Researcher: The target is a TIGR02301 family protein from Erythrobacteraceae, possibly one domain of it, and the binder is a 67-residue minibinder.

Target: MRMRATLAALALGAGLANVPAPALAQSAAFLPAEPQDFQCFTLMQQRRTQVANAPSLTAEQRVEILNNLTIISAFYAGRLSHYSSAEAGSQFRAAATLIGNSNRQQLDAFANTCANFYLSVMELLGNTSIQATNPQQRAPQTGAPQQGQR

Starting design: MSELIREIARLLARHSGSSPPARLFRRIVERTGVSPEKVYRAALFVLALFGLEDEAPELYEEFRRAR

Computed backbone of the complex, before any changes:
């Protein structure tokens, strides 16, 4: 299987802006992109391995970074938890190949996309949860500074 | 924390390779008003996310000078 041809054929926007517009249009609460989820999980696992083995980090730094990467990995694992082992395995192998054929700039853009998607979902769900459990925050006042709190 | 991580990632993605990314530390502390410790922890994570964990010693030196 040709990894870079697969990347180009998918047109996943491994480039500059990787949040798919169709995913945003399809769900106000979520930004689903199934192939991207396998790729993001795989990249986060690779970053965890790199950090676990990095000689430049103190033990305290390593633990803190691994904790954060583990949280993001768990987010993506939850999104993928309903796939069969065979389908997940196939997608993880494709993701690993795509990452292995990516240059540094592509990987930096991809890591940024994975982190931003995670942060966007957590922010959206956090805001939705707060609004749903505190109805008075849903009644904005005209001209109030509440509109700038985001 | 999430807004701080985004800001650092944005600045790092646009950062010129002519200077070490750790030099952004003081600028971020000044811009955000966030404590140097919180900026340090967020920046450490962003460096690792970008595969730049080798910059962590210099980032720590910037943090040490600021605390």
């Amino acid at each position: 299987m040709r990894m870079r041809a697969t990347l180009a054929a998918l047109a996943l926007g491994a480039g500059l802006a990787n949040v798919p517009a169709p995913a945003l249009a399809q769900s106000a609460a979520f930004l689903p992109a199934e192939p991207q989820d396998f790729q993001c999980f795989t990249l986060m696992q690779q970053r965890r391995t790199q950090v676990a083995n990095a000689p430049s980090l103190t033990a305290e730094q390593r633990v803190e970074i691994l904790n954060n990467l583990t949280i993001i990995s768990a987010f993506y694992a939850g999104r993928l938890s309903h796939y069969s082992s065979a389908e997940a395995g196939s997608q993880f192998r494709a993701a690993a190949t795509l990452i292995g054929n990516s240059n540094r700039q592509q990987l930096d853009a991809f890591a940024n996309t994975c982190a931003n998607f995670y942060l966007s979902v957590m922010e959206l769900l956090g805001n939705t949860s707060i609004q749903a459990t505190n109805p008075q925050q849903r009644a904005p006042q005209t001209g109030a500074p509440q509109q700038g709190q985001r | 924390m999430s807004e701080l991580i985004r800001e650092i990632a944005r600045l790092l993605a646009r950062h010129s390779g002519s200077s070490p990314p750790a030099r952004l530390f003081r600028r971020i502390v000044e811009r955000t008003g966030v404590s140097p410790e919180k900026v340090y922890r967020a920046a450490l994570f962003v460096l690792a996310l970008f595969g730049l964990e080798d910059e962590a010693p210099e980032l720590y030196e910037e943090f040490r000078r600021a605390r």

How does the starting design sit?

Modeller: Every structure and binding effect here is computed, not measured. Binder helix 3 lays Leu44, Phe45, Ala48 and Leu49 against a largely nonpolar target patch that includes Met44, Ile65, Leu69 and Ile72. On binder helix 1, Ile5 and Arg6 rest against target Leu119, and Arg6 forms a salt bridge with target Glu123. Binder helix 4 meets the target loop at Ser56 and Leu57.

Researcher: What does p.Phe50Tyr/p.Pro57Glu do to the binder?

Modeller: Predicted affinity decreases sharply. Tyr50 lies against target Asn112 as phenylalanine does, while Glu57 loses proline's contact with target Ser56. Either the added hydroxyl or the lost packing could be responsible. The starting design remains the incumbent, our best so far.

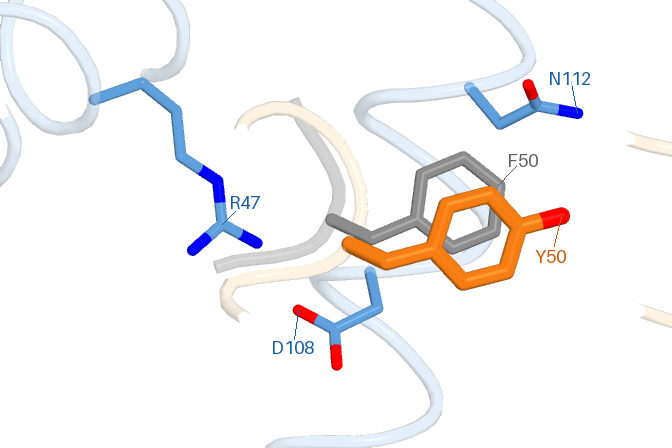
The p.Phe50Tyr edit, with the old side chain gray, the new one orange, and target Arg47, Asp108 and Asn112 blue. Dashes in these pictures mark polar contacts in a single prediction; the discussion ignores those that don't recur across predictions.

Researcher: And p.Ala9Leu/p.Gly17Glu?

Modeller: This mutant comes out ahead in the prediction and becomes the incumbent. Ala9 only grazes target Asn112, whereas Leu9 also brushes target Ala115 and Asn116. Binder loop position 17 makes no steady contact either way. The pose shifts, and binder Arg6 gains a hydrogen bond to target Asn116. Leucine's longer reach may help seat helix 1, though the edits are not separated.

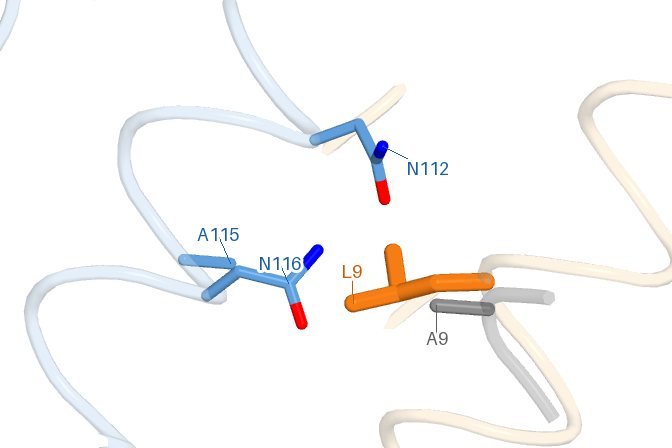
The p.Ala9Leu edit beside target Asn112, Ala115 and Asn116.

Researcher: How does p.Leu44Trp/p.Phe50Lys compare?

Modeller: It falls far behind in the prediction. The incumbent's Leu44 sits against target Gln61 and Ile65, and its Phe50 now against target Asp108 and Ala111. The mutant has no reliable pose, so I can only infer that tryptophan is too bulky or that lysine replaces the ring poorly.

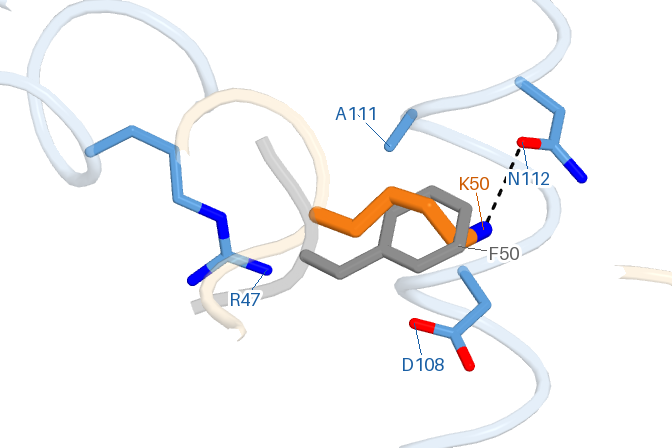
The p.Phe50Lys edit with target Arg47, Asp108, Ala111 and Asn112.

Researcher: What about p.Leu44Arg/p.Ala48Thr?

Modeller: Predicted affinity decreases greatly. Binder Leu44 and Ala48 both touch target Ile65, and the mutant cannot be placed with confidence. Burying a charge or a branched polar side chain against that hydrocarbon is plausibly costly.

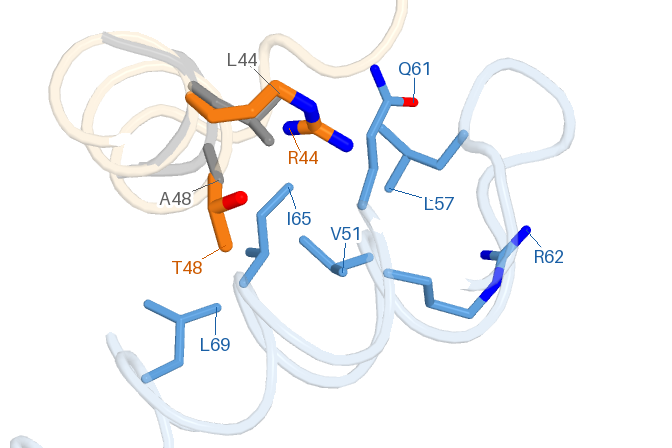
The p.Leu44Arg/p.Ala48Thr mutant overlaid on the incumbent's pose, near target Gln61, Ile65 and Leu69.

Researcher: And p.Arg6Tyr/p.Gly51Trp?

Modeller: That comes out far behind in the prediction, with no dependable pose. The incumbent's Arg6 hydrogen-bonds to target Asn116 and Ser120 and pairs with target Glu123, a salt bridge tyrosine cannot make. Binder Gly51 skims target Arg47 and Gln50 from a loop that may not accommodate tryptophan.

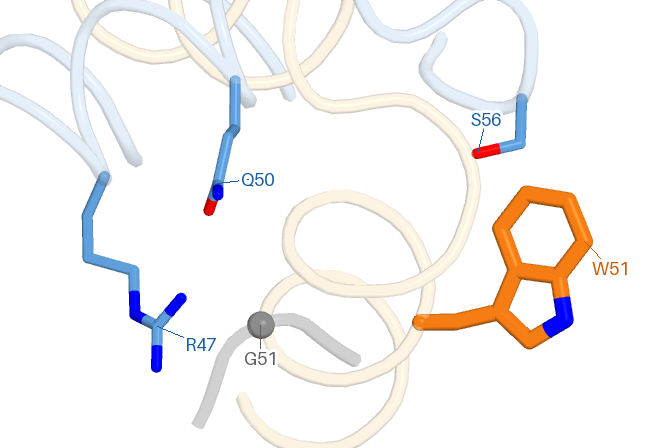
The p.Gly51Trp edit overlaid on the incumbent's pose, with target Arg47, Gln50 and Ser56.

Researcher: What happens with p.Ile5Phe/p.Phe45Lys?

Modeller: There is a large decrease in predicted affinity. Binder Ile5 contacts target Leu119, and Phe45 covers target Asn68, Leu69 and Ile72. The mutant's placement is uncertain, but lysine probably suits that greasy patch poorly, and a ring at position 5 may crowd its neighbours.

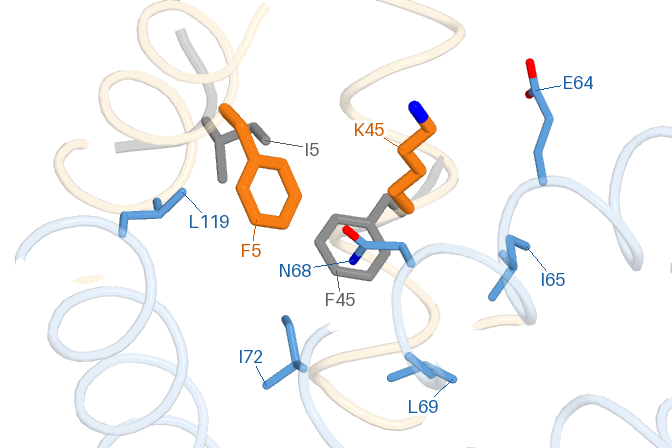
The p.Ile5Phe/p.Phe45Lys edits with target Asn68, Leu69, Ile72 and Leu119.

Researcher: How about p.Glu17Gly/p.Asp54Glu?

Modeller: The prediction is about level, and the incumbent stays. Binder position 17 still has no steady partner. Asp54's hydrogen bond to target Ser56 gives way to a glancing touch from the longer glutamate, suggesting that this bond contributes little.

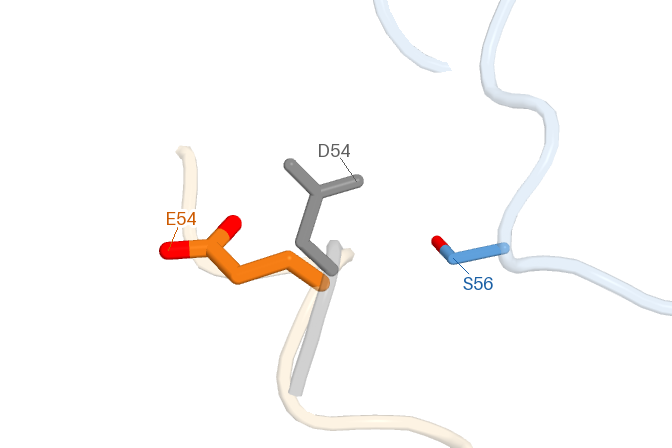
The p.Asp54Glu edit next to target Ser56.

Researcher: And p.Ser2Thr/p.Tyr40Arg?

Modeller: Predicted affinity decreases steeply. In the incumbent, Ser2 rests against target Glu123 and Tyr40 hydrogen-bonds to target Gln61. Losing that tyrosine may matter, but without a trustworthy mutant pose the contacts cannot settle it.

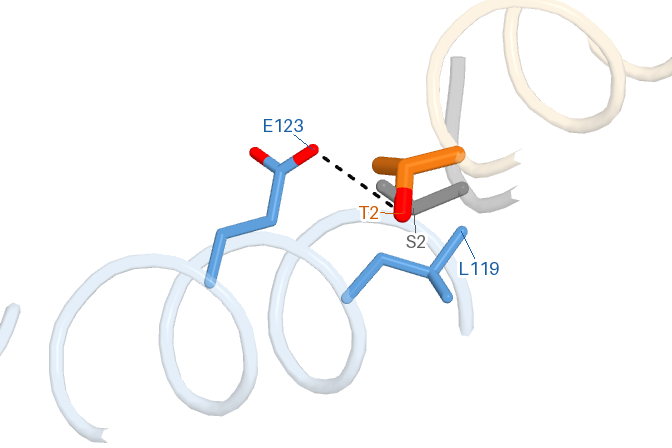
The p.Ser2Thr edit near target Leu119 and Glu123.

Researcher: What does p.Glu37Arg/p.Phe45Leu give?

Modeller: Predicted affinity increases, and both edits are carried forward. Binder position 37 has no steady contact before or after. Leu45 keeps phenylalanine's contact with target Asn68 but not those with Leu69 and Ile72, and the pose shifts. These local contacts do not explain the gain. The smaller side chain might let the binder settle differently, or the charge reversal might act at a distance.

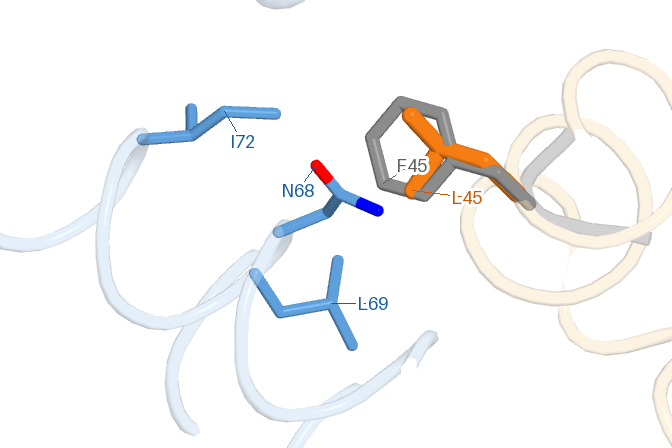
The p.Phe45Leu edit with target Asn68, Leu69 and Ile72.

Researcher: And p.Ala48Leu/p.Asp54His?

Modeller: The prediction puts it far behind the new incumbent, and no convincing pose emerges. Binder Ala48 fits against target Ile65, where leucine may lack room. Histidine could also disturb the spot where binder Asp54 hydrogen-bonds to target Ser56.

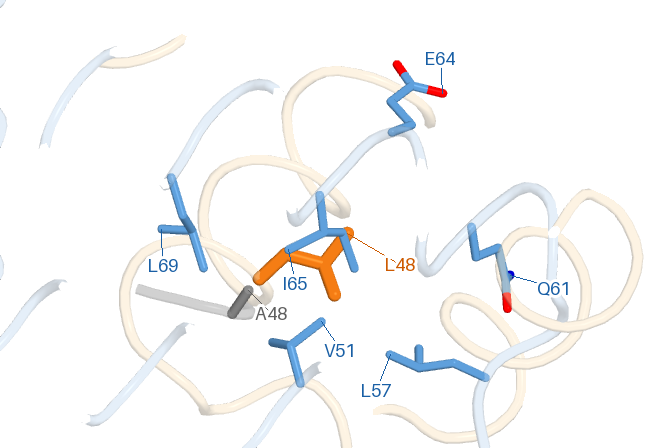
The p.Ala48Leu edit overlaid on the incumbent's pose, among target Val51, Leu57, Ile65 and Leu69.

Researcher: How does p.Glu17Lys/p.Leu44Gln fare?

Modeller: Its predicted affinity decreases greatly, and its pose is unresolved. The incumbent's Glu17 now forms a salt bridge with target Arg104, which lysine could repel. Glutamine would put a polar amide where binder Leu44 meets target Gln61 and Ile65. Either could hurt.

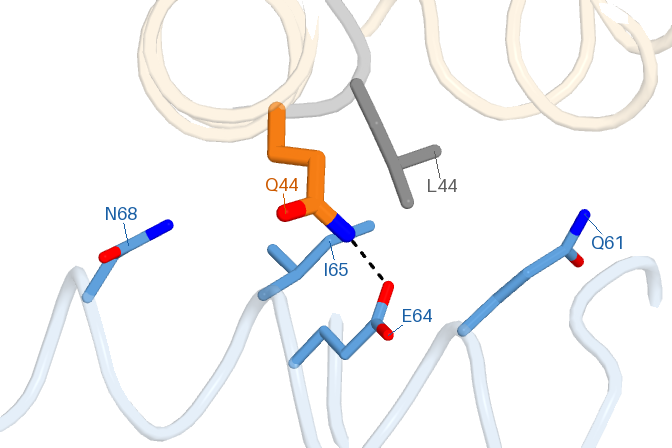
The p.Leu44Gln edit beside target Gln61, Glu64, Ile65 and Asn68.

Researcher: What about p.Ser2Leu/p.Leu9Ala?

Modeller: It comes out behind in the prediction. Leu2 keeps serine's present contact with target Leu119 and adds target Glu123. However, Leu9 now nestles against target Ala115, whereas Ala9 merely grazes target Asn112. Binder Arg6, Leu49 and Phe50 also lose their packing against target Leu119, Leu69 and Ala111, respectively, so Leu9 may help support the wider interface.

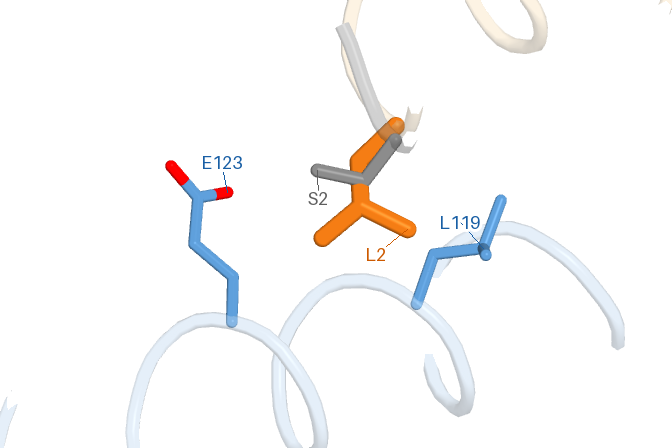
The p.Ser2Leu edit with target Leu119 and Glu123.

Researcher: And p.Glu17Gly/p.Pro20Asp?

Modeller: Predicted affinity is essentially unchanged, so the incumbent stands. Gly17 gives up the salt bridge to target Arg104, and binder position 20 has no lasting contact either way. That bridge seems dispensable, as solvent-exposed ion pairs often are.

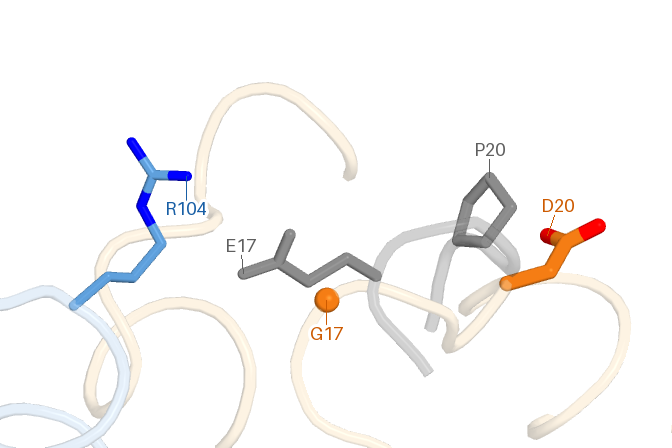
The p.Glu17Gly/p.Pro20Asp edits with target Arg104.

Researcher: What does p.Ala48Met/p.Glu53Leu do?

Modeller: This mutant lands far behind in the prediction, without a reliable placement. Methionine, like threonine and leucine, may overfill the space between binder position 48 and target Ile65. Binder Glu53 has a backbone hydrogen bond with target Ser56 and leans on target Leu57, so its replacement may contribute too.

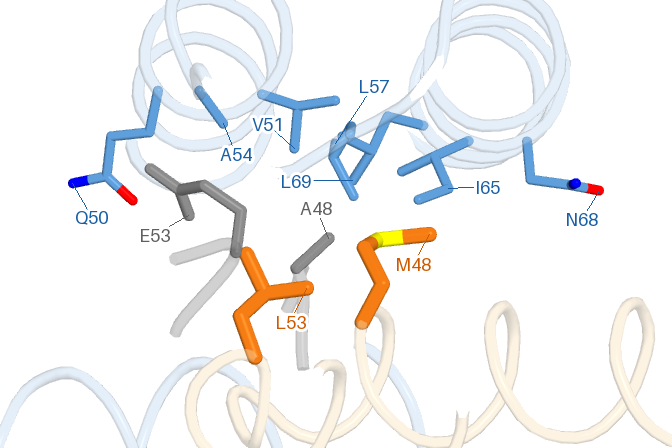
The p.Ala48Met/p.Glu53Leu edits among target Val51, Ala54, Leu57 and Ile65.

Researcher: And p.Leu9Pro/p.Phe50Ala?

Modeller: Predicted affinity decreases sharply. Pro9 loses target Ala115 and only brushes target Asn112, while Ala50 trades packing against target Asp108 and Ala111 for a backbone hydrogen bond with target Arg104. In the shifted pose, binder Ser2 hydrogen-bonds to target Glu123, and binder Leu49 moves from target Leu69 to Ala111 and Ala115. Binder Arg6 loses its salt bridge and its packing against target Leu119. Proline may distort helix 1, and alanine cannot fill the ring's space.

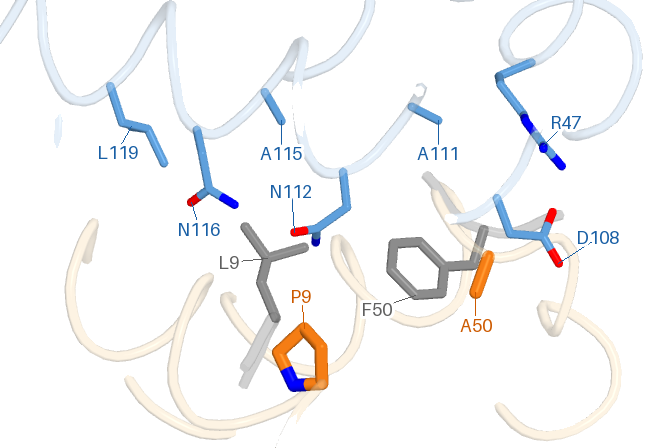
The p.Leu9Pro/p.Phe50Ala edits with target Asp108, Ala111, Asn112 and Ala115.

Researcher: How about p.Arg6Glu/p.Arg41Ser?

Modeller: It comes out behind by a wide margin in the prediction. Arg6's network with target Asn116, Leu119, Ser120 and Glu123 shrinks to a faint touch on Asn116. Ser41 hydrogen-bonds to target Glu64 but lacks arginine's packing and salt bridge there. These acidic sites appear to prefer long, positive partners.

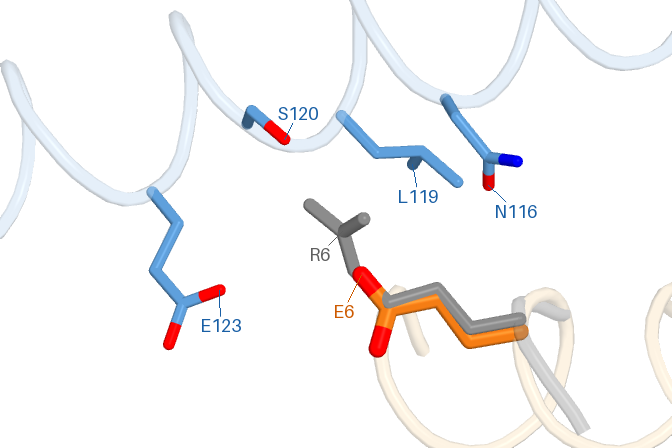
The p.Arg6Glu edit with target Asn116, Leu119, Ser120 and Glu123.

Researcher: And p.Leu9Ser/p.Ala56His?

Modeller: Predicted affinity decreases greatly, and the pose is uncertain. Small, polar serine probably cannot reproduce Leu9's packing against target Ala115. Binder Ala56 lightly touches target Leu57 and Gln61, where histidine might be crowded.

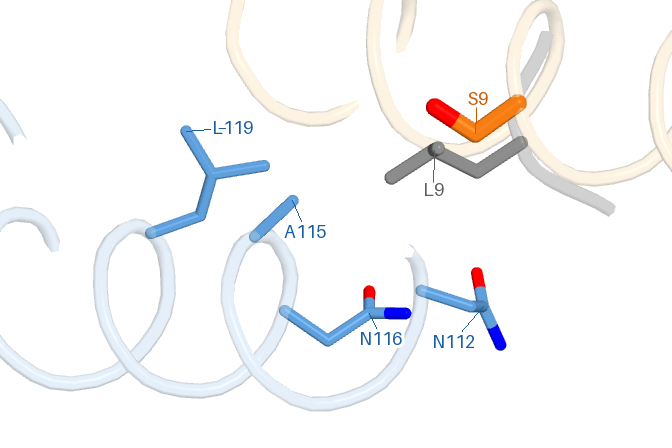
The p.Leu9Ser edit overlaid on the incumbent's pose, with target Asn112, Ala115, Asn116 and Leu119.

Researcher: Which design is best overall?

Modeller: The incumbent carrying p.Ala9Leu/p.Gly17Glu/p.Glu37Arg/p.Phe45Leu. It comes out far ahead of the start in the prediction, with a confidently modelled interface.

Final design: MSELIREILRLLARHSESSPPARLFRRIVERTGVSPRKVYRAALLVLALFGLEDEAPELYEEFRRAR

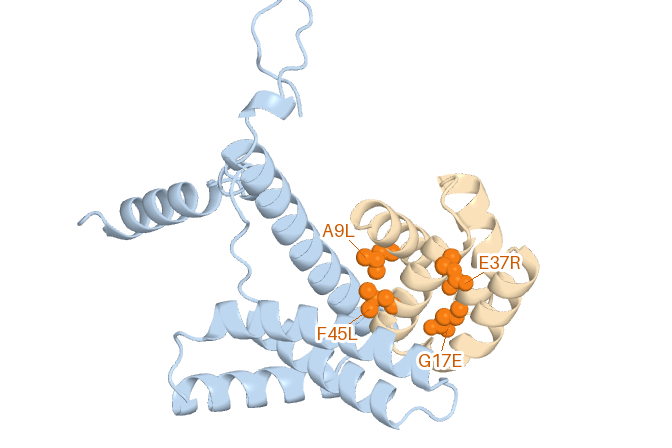
The whole final complex, with the target pale blue, the binder pale orange, and side chains that differ from the start as orange spheres.

Researcher: What does this target want from a binder?

Modeller: The edits come in pairs, so single-position preferences are inferences. On binder helix 3, the predictions favor a nonpolar face of carefully matched sizes: Leu44 and small Ala48 against target Ile65, Leu45 against target Asn68, and Phe50 against target Asp108 and Ala111. Binder Leu49, never edited, completes that face against target Met44 and Leu69.

On helix 1, they favor leucine at position 9 facing target Ala115, with Ile5 kept against target Leu119. They also favor keeping binder Arg6 and Arg41 opposite target Glu123 and Glu64, binder Tyr40 at target Gln61, and binder Glu53 at the target loop. The polar contacts of binder Glu17 and Asp54 look less important.

The predictions argue against enlarging binder position 48, placing bulky or polar residues at 44 or lysine at 45, replacing Phe50, putting small residues or proline at 9, and removing the arginines that face the target's glutamates.